# Fitting a minibinder to a SleB-domain hydrolase

How do you hold on to a surface where charged side chains sit among exposed oily ones? Covering the oily groups pays, but stripping water from a charge is costly unless it gets a partner. That was the problem facing a 64-residue minibinder against a SleB domain-containing cell wall hydrolase from Pseudomonadota.

The target: MLMHAVAANDTKQRELTCLAKNVYYEARGEPLEGQFGVAEVTMNRVVDSRYPGTICEVVYQQRWDYLRKRNVGAFSWTEFDMVEEPQGRAWTTAMSVADAAFHGRRTQMLQGAVHYHAEHIQPSWSRGKEPVARIGRHTFYR

The starting binder: MRTREEVEKAVEKTAKEFKKKYGSLLAPEAMAKSLVKSIKSEEQLELYQTDEKILETILEILAR

Backbone model:
């Protein structure tokens, strides 16, 4: 039946949209290589058994903050009700980056990174770890 | 003790100062509203009584 082929294509388009949104909101002000960095972290999580197995699940993943008794988004833009809709050249670029990363484009510098933070932040989980890359305003870790 | 409204204003102010200094892609007003929306008890409200505790929360939100 062609119904499975249509459903599979809709699923792929939904996954690509989730990836592109994550690139857009996380890295739209970053150089192109930094945008690929965010896309690759997302894709590296998808294939890692510690994380959900789809792009949309990874992007919208939440963790429970036991101290503050709140859900915290893996990517904080997903928590915000008033996020502007993706638009313009930044969105076109994010879609292109997402398409390339979805189809296997990878940067050798990232070496399977699954974490990053802004360069002026020192999260507790980064203590004692060596970064694998610094791209734009982001520092990436395996 | 800060009220929920005072916490919202303090979160927004701290996030705006962070954005101005570091130029990160924060949405201070939306972050403040989202954070305050999660406060369901006085125990949780106590976690936001100082600007230092608010900054710690913002940094946790920003880590990936």

Every structure and binding effect here was computed, not measured at the bench. Each round made its swaps on the current lead, the best design up to that point.

## Round 1

We began with K37→T and R64→I, and predicted affinity fell sharply. The variant could not be placed reliably on the target. K37 had no lasting contact, but R64, the binder's last residue, had paired with the target's E26 and hydrogen-bonded to its S76. Isoleucine can do neither, which may explain the loss.

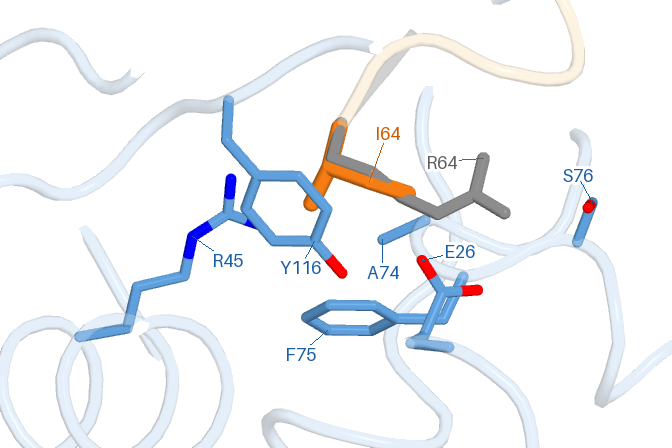
R64→I near target E26, F75 and Y116, with the old side chain gray, the new one orange and target residues blue. Dashes in these pictures mark polar contacts in a single prediction; some don't hold up in repeat predictions, and the text doesn't count them.

## Round 2

With F18→L, A30→L and K33→Y, the model pointed to much weaker binding. No dependable complex emerged. F18 had rested against the target's I121 and A30 against its F80, while K33 had no regular partner. Extra bulk in the second helix may have crowded F80.

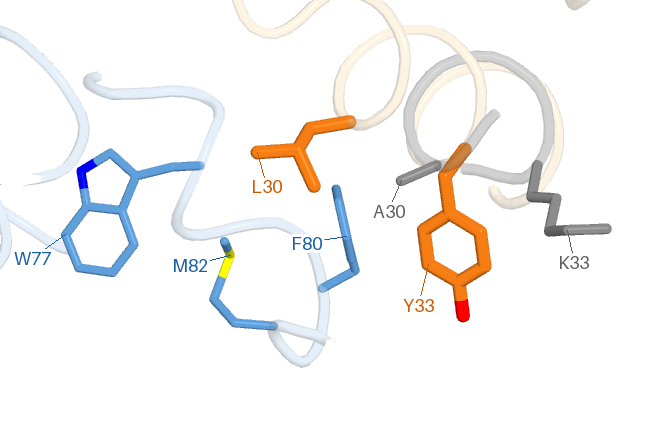
A30→L and K33→Y near target W77, F80 and M82.

## Round 3

After T57→I, E60→D and R64→E, the modelled grip was looser. I57 still touched the target's R68 but gave up the hydrogen bond. D60 paired with target R63 and R68, yet approached the like-charged D65. E64 kept its backbone bonds while losing target E26 and S76, so reversing that charge plausibly hurt.

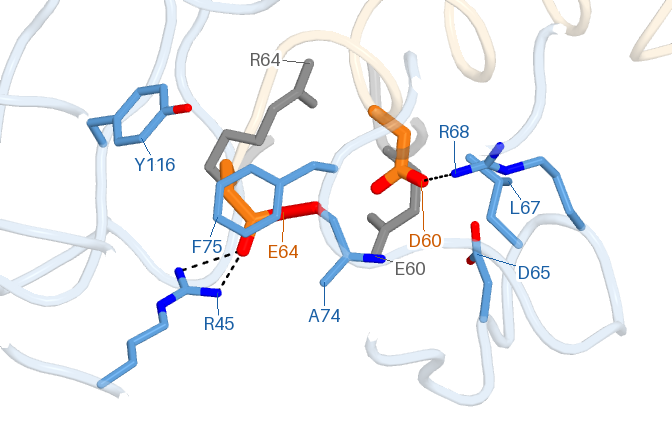
R64→E and E60→D among target D65, R68, F75 and Y116.

## Round 4

Next came T57→Y and R64→K. Predicted affinity rose, and this became the current lead. Lysine preserved the salt bridge to target E26 and the contacts with F75, S76 and Y116. Y57 lay against target R68, which also gained contact with the binder's Y48 and a salt bridge to its E60. Aromatic rings suit arginine's flat face, though neither swap was tested alone.

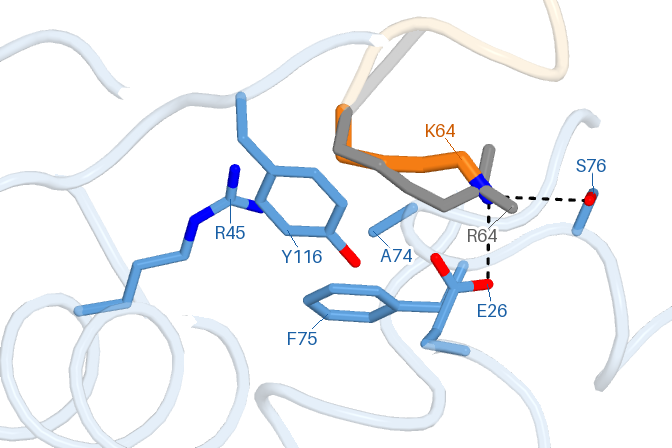
R64→K beside target E26, F75, S76 and Y116.

## Round 5

For L47→P, T50→S and L59→M, stronger binding was expected, and all three were carried forward. P47 still met target L67 and R68, M59 still met I121, and position 50 remained unengaged. The backbone of binder I61 gained a hydrogen bond to target S76. Proline may have steadied its loop, but the contacts leave the gain largely unexplained.

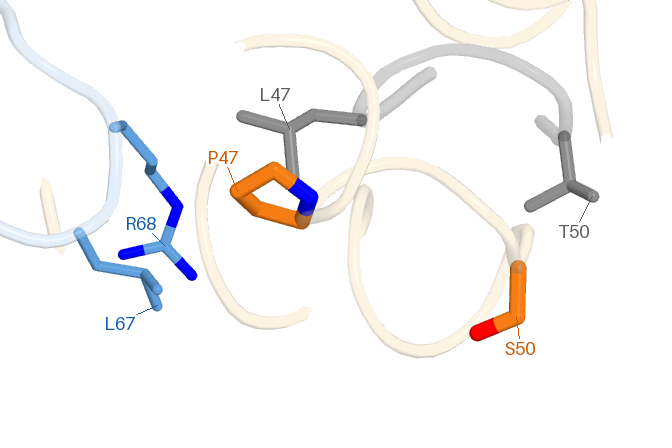
L47→P and T50→S near target L67 and R68.

## Round 6

F18→Y, A27→T and E43→D left the computed grip far looser. The model found no convincing placement. In the lead, F18 touched target I121, A27 touched F80, and E43 paired with K69. A branched threonine or a shorter acid might have fitted poorly, but we could not separate the causes.

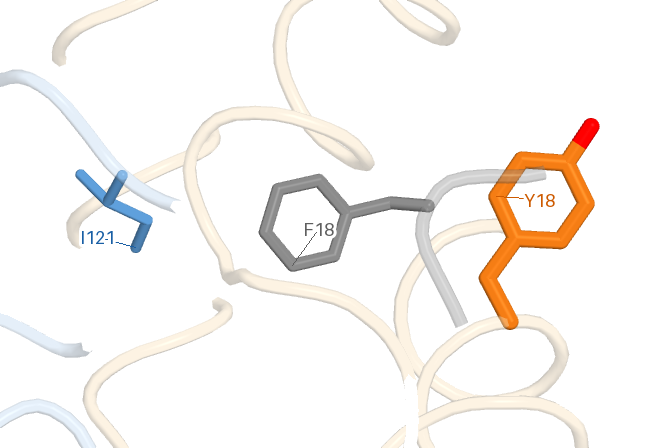
F18→Y near target I121, with the variant overlaid on the lead's pose.

## Round 7

With F18→Y and A27→P, predicted affinity stayed about level, and the lead was kept. Y18 left target I121 to lie against and hydrogen-bond with H120. P27 shifted from target F80 to M82, and binder L26 took up F80. Salt bridges from binder K37 to target D81 and from binder E43 to target K69 disappeared, perhaps offsetting the gains. Tyrosine itself was evidently tolerable.

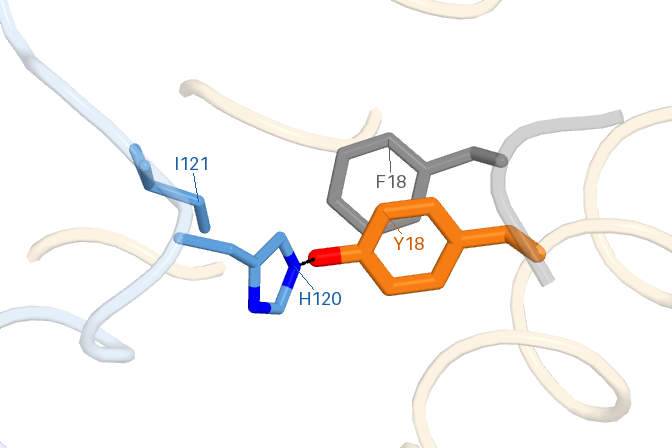
F18→Y beside target H120 and I121.

## Round 8

The Y22→R, S34→G and L62→Y variant was expected to bind far more weakly. Its position on the target was uncertain. The swaps removed a ring from target H120 and a hydrogen bond to E79, and enlarged a residue that only grazed S76 and I121. Glycine may also have loosened the second helix.

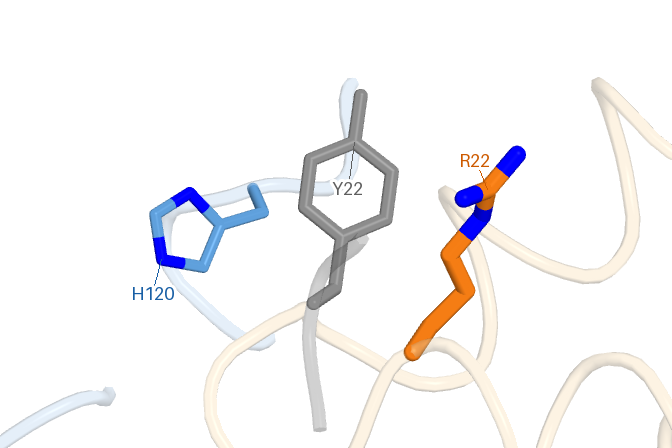
Y22→R near target H120, with the variant overlaid on the lead's pose.

## Round 9

S38→E, Y48→E and M59→I greatly loosened the predicted grip, leaving no trustworthy complex. S38 had hydrogen-bonded to target R70, Y48 had leaned on R68, and M59 on I121. Acids facing arginines sound attractive, but charge matching presumably needs the right geometry too.

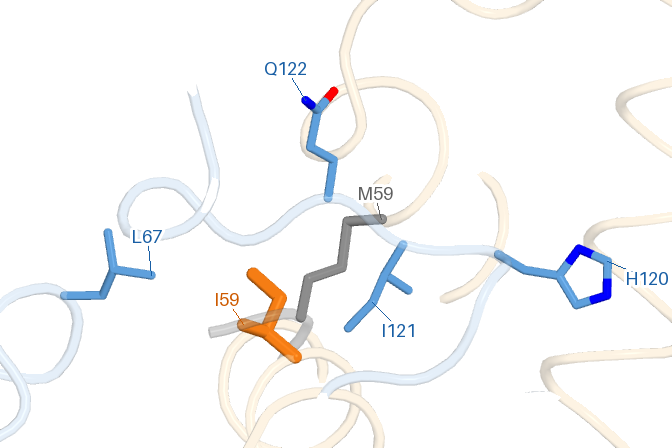
M59→I near target L67, H120, I121 and Q122.

## Round 10

With S34→K, M59→Y and L62→Y, predicted affinity dropped steeply, and no placement was credible. Lysine replaced the serine bonded to target E79. Both tyrosines replaced aliphatic residues near target I121, where there may have been too little room for the rings.

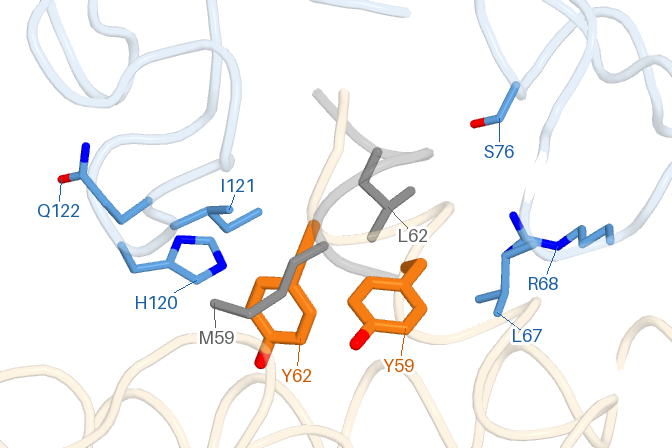
M59→Y and L62→Y near target L67, S76, H120 and I121.

## Round 11

For L26→V and A27→P, the model suggested weaker binding than the lead's. Position 26 abandoned target A118 and I121 for F80, while P27 left F80 and only brushed M82. Binder E43 lost its salt bridge to target K69. The loop seemed to surrender more than it recovered.

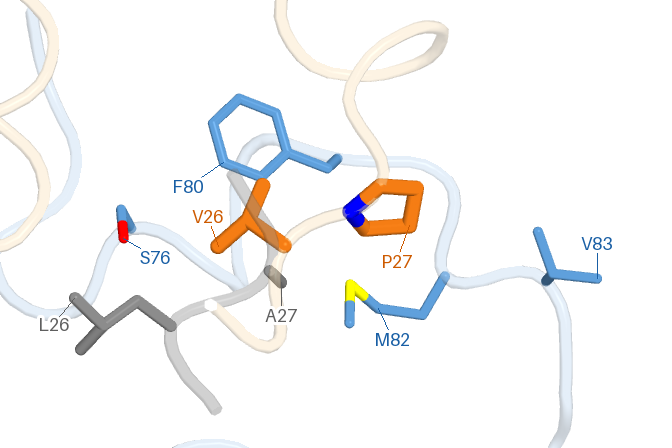
L26→V and A27→P near target F80 and M82, with the old binder overlaid on the new pose.

## Round 12

After L35→Y and E60→I, the computed hold was much looser, with no reliable docking. L35 had lain against target R70, and E60 had hydrogen-bonded to both the side chain and backbone of target S124. Isoleucine cannot supply those bonds, and tyrosine may have crowded R70.

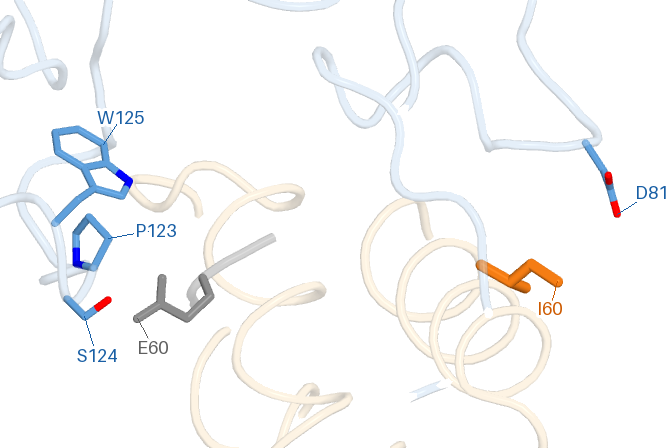
E60→I near target P123, S124 and W125, with the variant overlaid on the lead's pose.

## Round 13

Y22→W, L26→F and K64→R sent predicted affinity far down. Yet R64 kept its partners, including target E26, and W22 stayed on H120, adding a backbone bond to R137. F26 moved from target A118 and I121 to W77, and binder E43 lost target K69. The larger rings were suspects, but the contacts did not explain so large a fall.

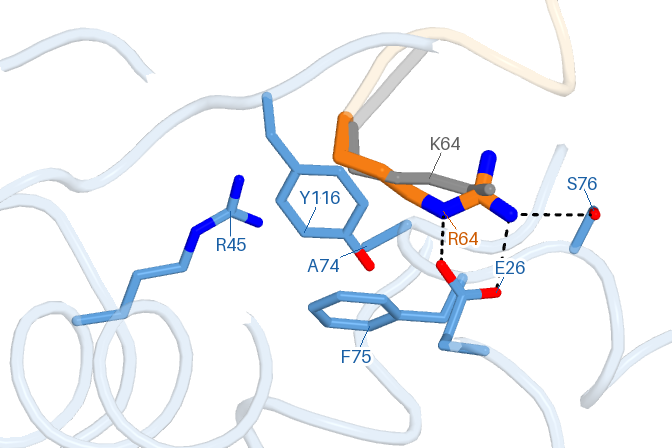
K64→R beside target E26, F75, S76 and Y116.

## Round 14

Much weaker binding was forecast for E60→Y and K64→L. The variant had no convincing bound arrangement. It lacked both the carboxylate that engaged target S124 and the positive charge that met target E26. Hydrophobic bulk was apparently a poor substitute.

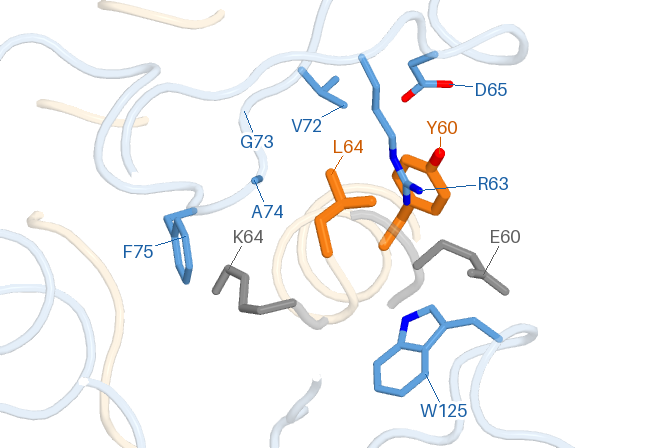
K64→L and E60→Y near target R63, D65, F75 and W125.

## Round 15

With S34→I, Y48→S and I61→M, the modelled grip slackened greatly, and the complex was left unresolved. The swaps took away the hydroxyl facing target E79 and the ring against R68, and reshaped the contact with V72. Any of them could have contributed.

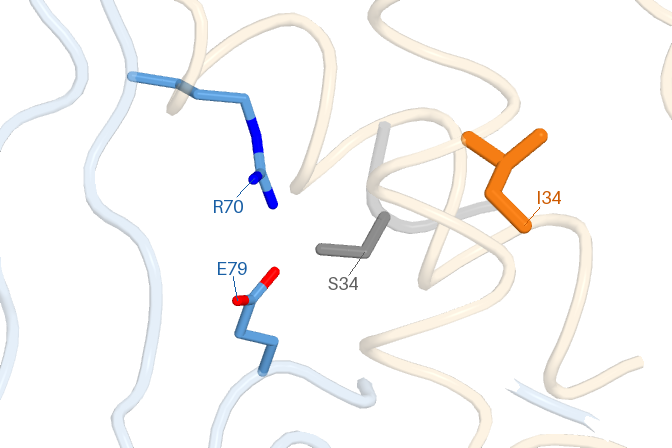
S34→I near target R70 and E79, with the variant overlaid on the lead's pose.

## Round 16

For A27→N and M59→E, predicted affinity went down. N27 lost target F80 and found no lasting replacement. E59 still reached target I121, but set a charge against a hydrocarbon. Both swaps probably made oily contacts too polar.

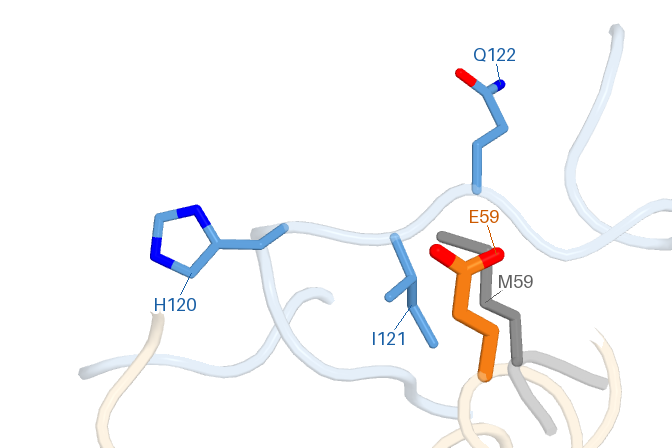
M59→E beside target H120, I121 and Q122.

## Round 17

Y48→F, Y57→L and M59→Q were expected to weaken binding greatly. In the lead, Y57 hydrogen-bonded to target D65 and R70, whereas leucine kept only the contact with R68. F48 let go of R68, and polar Q59 remained on target I121. Binder E56 gained target L67, but L35 lost target R70 and E43 lost target K69. The tyrosine hydroxyls may have organized this region.

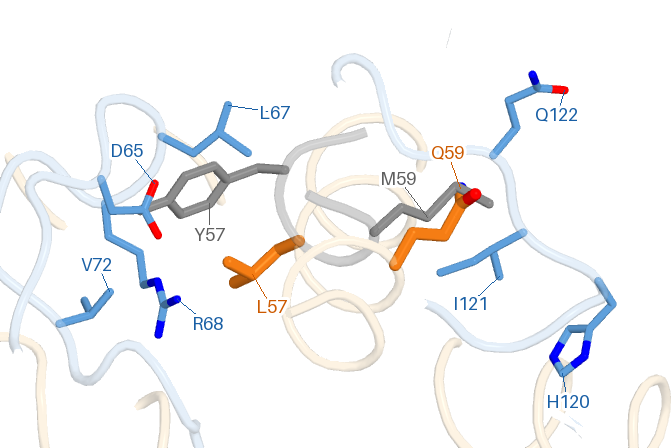
Y57→L and M59→Q near target D65, R68 and I121.

## Round 18

M31→R and M59→A made the predicted grip far looser, and no placement could be trusted. M31 had nestled against target S76 and F80, and M59 against I121. Arginine probably put charge into a covered spot, while alanine probably left a gap.

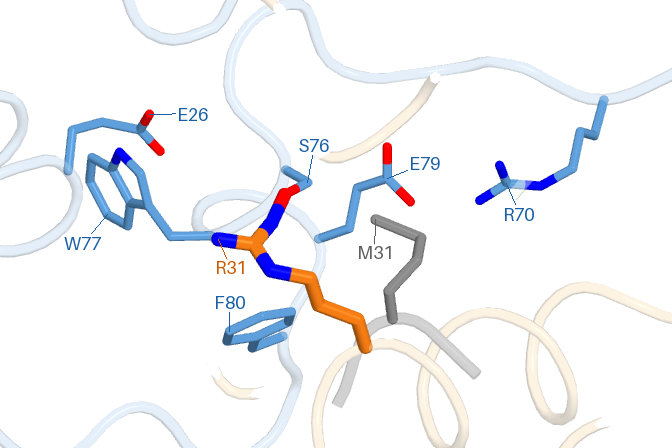
M31→R near target S76, W77, E79 and F80.

## Round 19

With F18→Y, L26→V and A27→P, predicted affinity increased, giving a new lead. Y18 traded target I121 for a hydrogen bond and contact with H120. V26 settled on target F80, P27 on M82, and binder A30 reached D81. The salt bridges to target D81 and K69 were lost, as was binder S38's hydrogen bond to target R70.

The comparisons were instructive. Adding V26 to the round 7 pair helped, as did adding Y18 to the round 11 pair, although neither pair had beaten the lead. The swaps appeared to depend on one another.

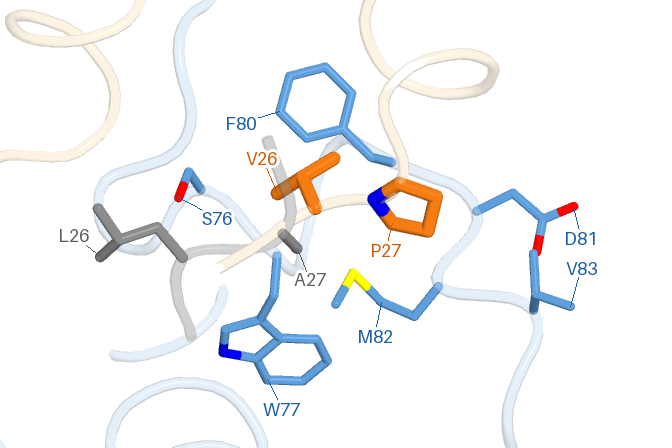
L26→V and A27→P near target F80, D81 and M82, with the old binder overlaid on the new pose.

## What this target wanted

The round 19 design was best overall, with a confidently modelled interface and much stronger predicted binding than the start. It carried F18→Y, L26→V, A27→P, L47→P, T50→S, T57→Y, L59→M and R64→K.

The final binder: MRTREEVEKAVEKTAKEYKKKYGSLVPPEAMAKSLVKSIKSEEQLEPYQSDEKILEYIMEILAK

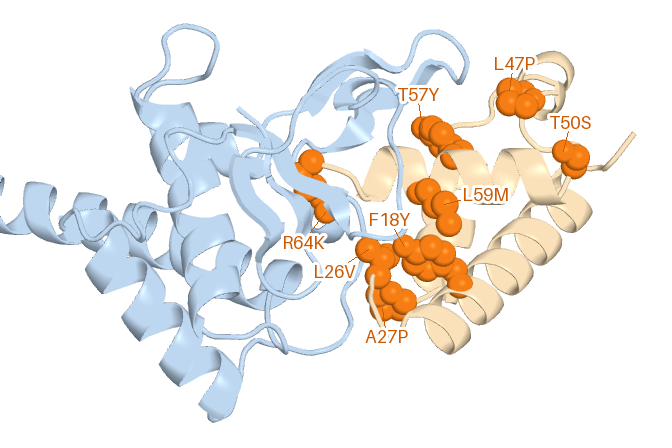
The final complex, with the target pale blue, the binder pale orange and side chains changed from the start as orange spheres.

Because swaps came in groups, the lessons for single positions remain inferences. The predictions favored a positive residue at binder position 64, pairing with target E26 while its backbone bonded to H115 and Y116. They favored glutamate at 60 for target S124, and tyrosines at 48 and 57 around target R68, with the latter bonding to D65 and R70.

Elsewhere, they favored tyrosines at 18 and 22 against target H120, methionine at 59 against I121, and methionine at 31 against F80. Valine at 26 and proline at 27 suited target F80 and M82 when Y18 accompanied them.

They argued against acidic or hydrophobic residues at 64, losing the acid at 60, replacing the serine at 34, and adding charge or large rings at the oily contacts. The salt bridges to target K69 and D81, by contrast, appeared dispensable.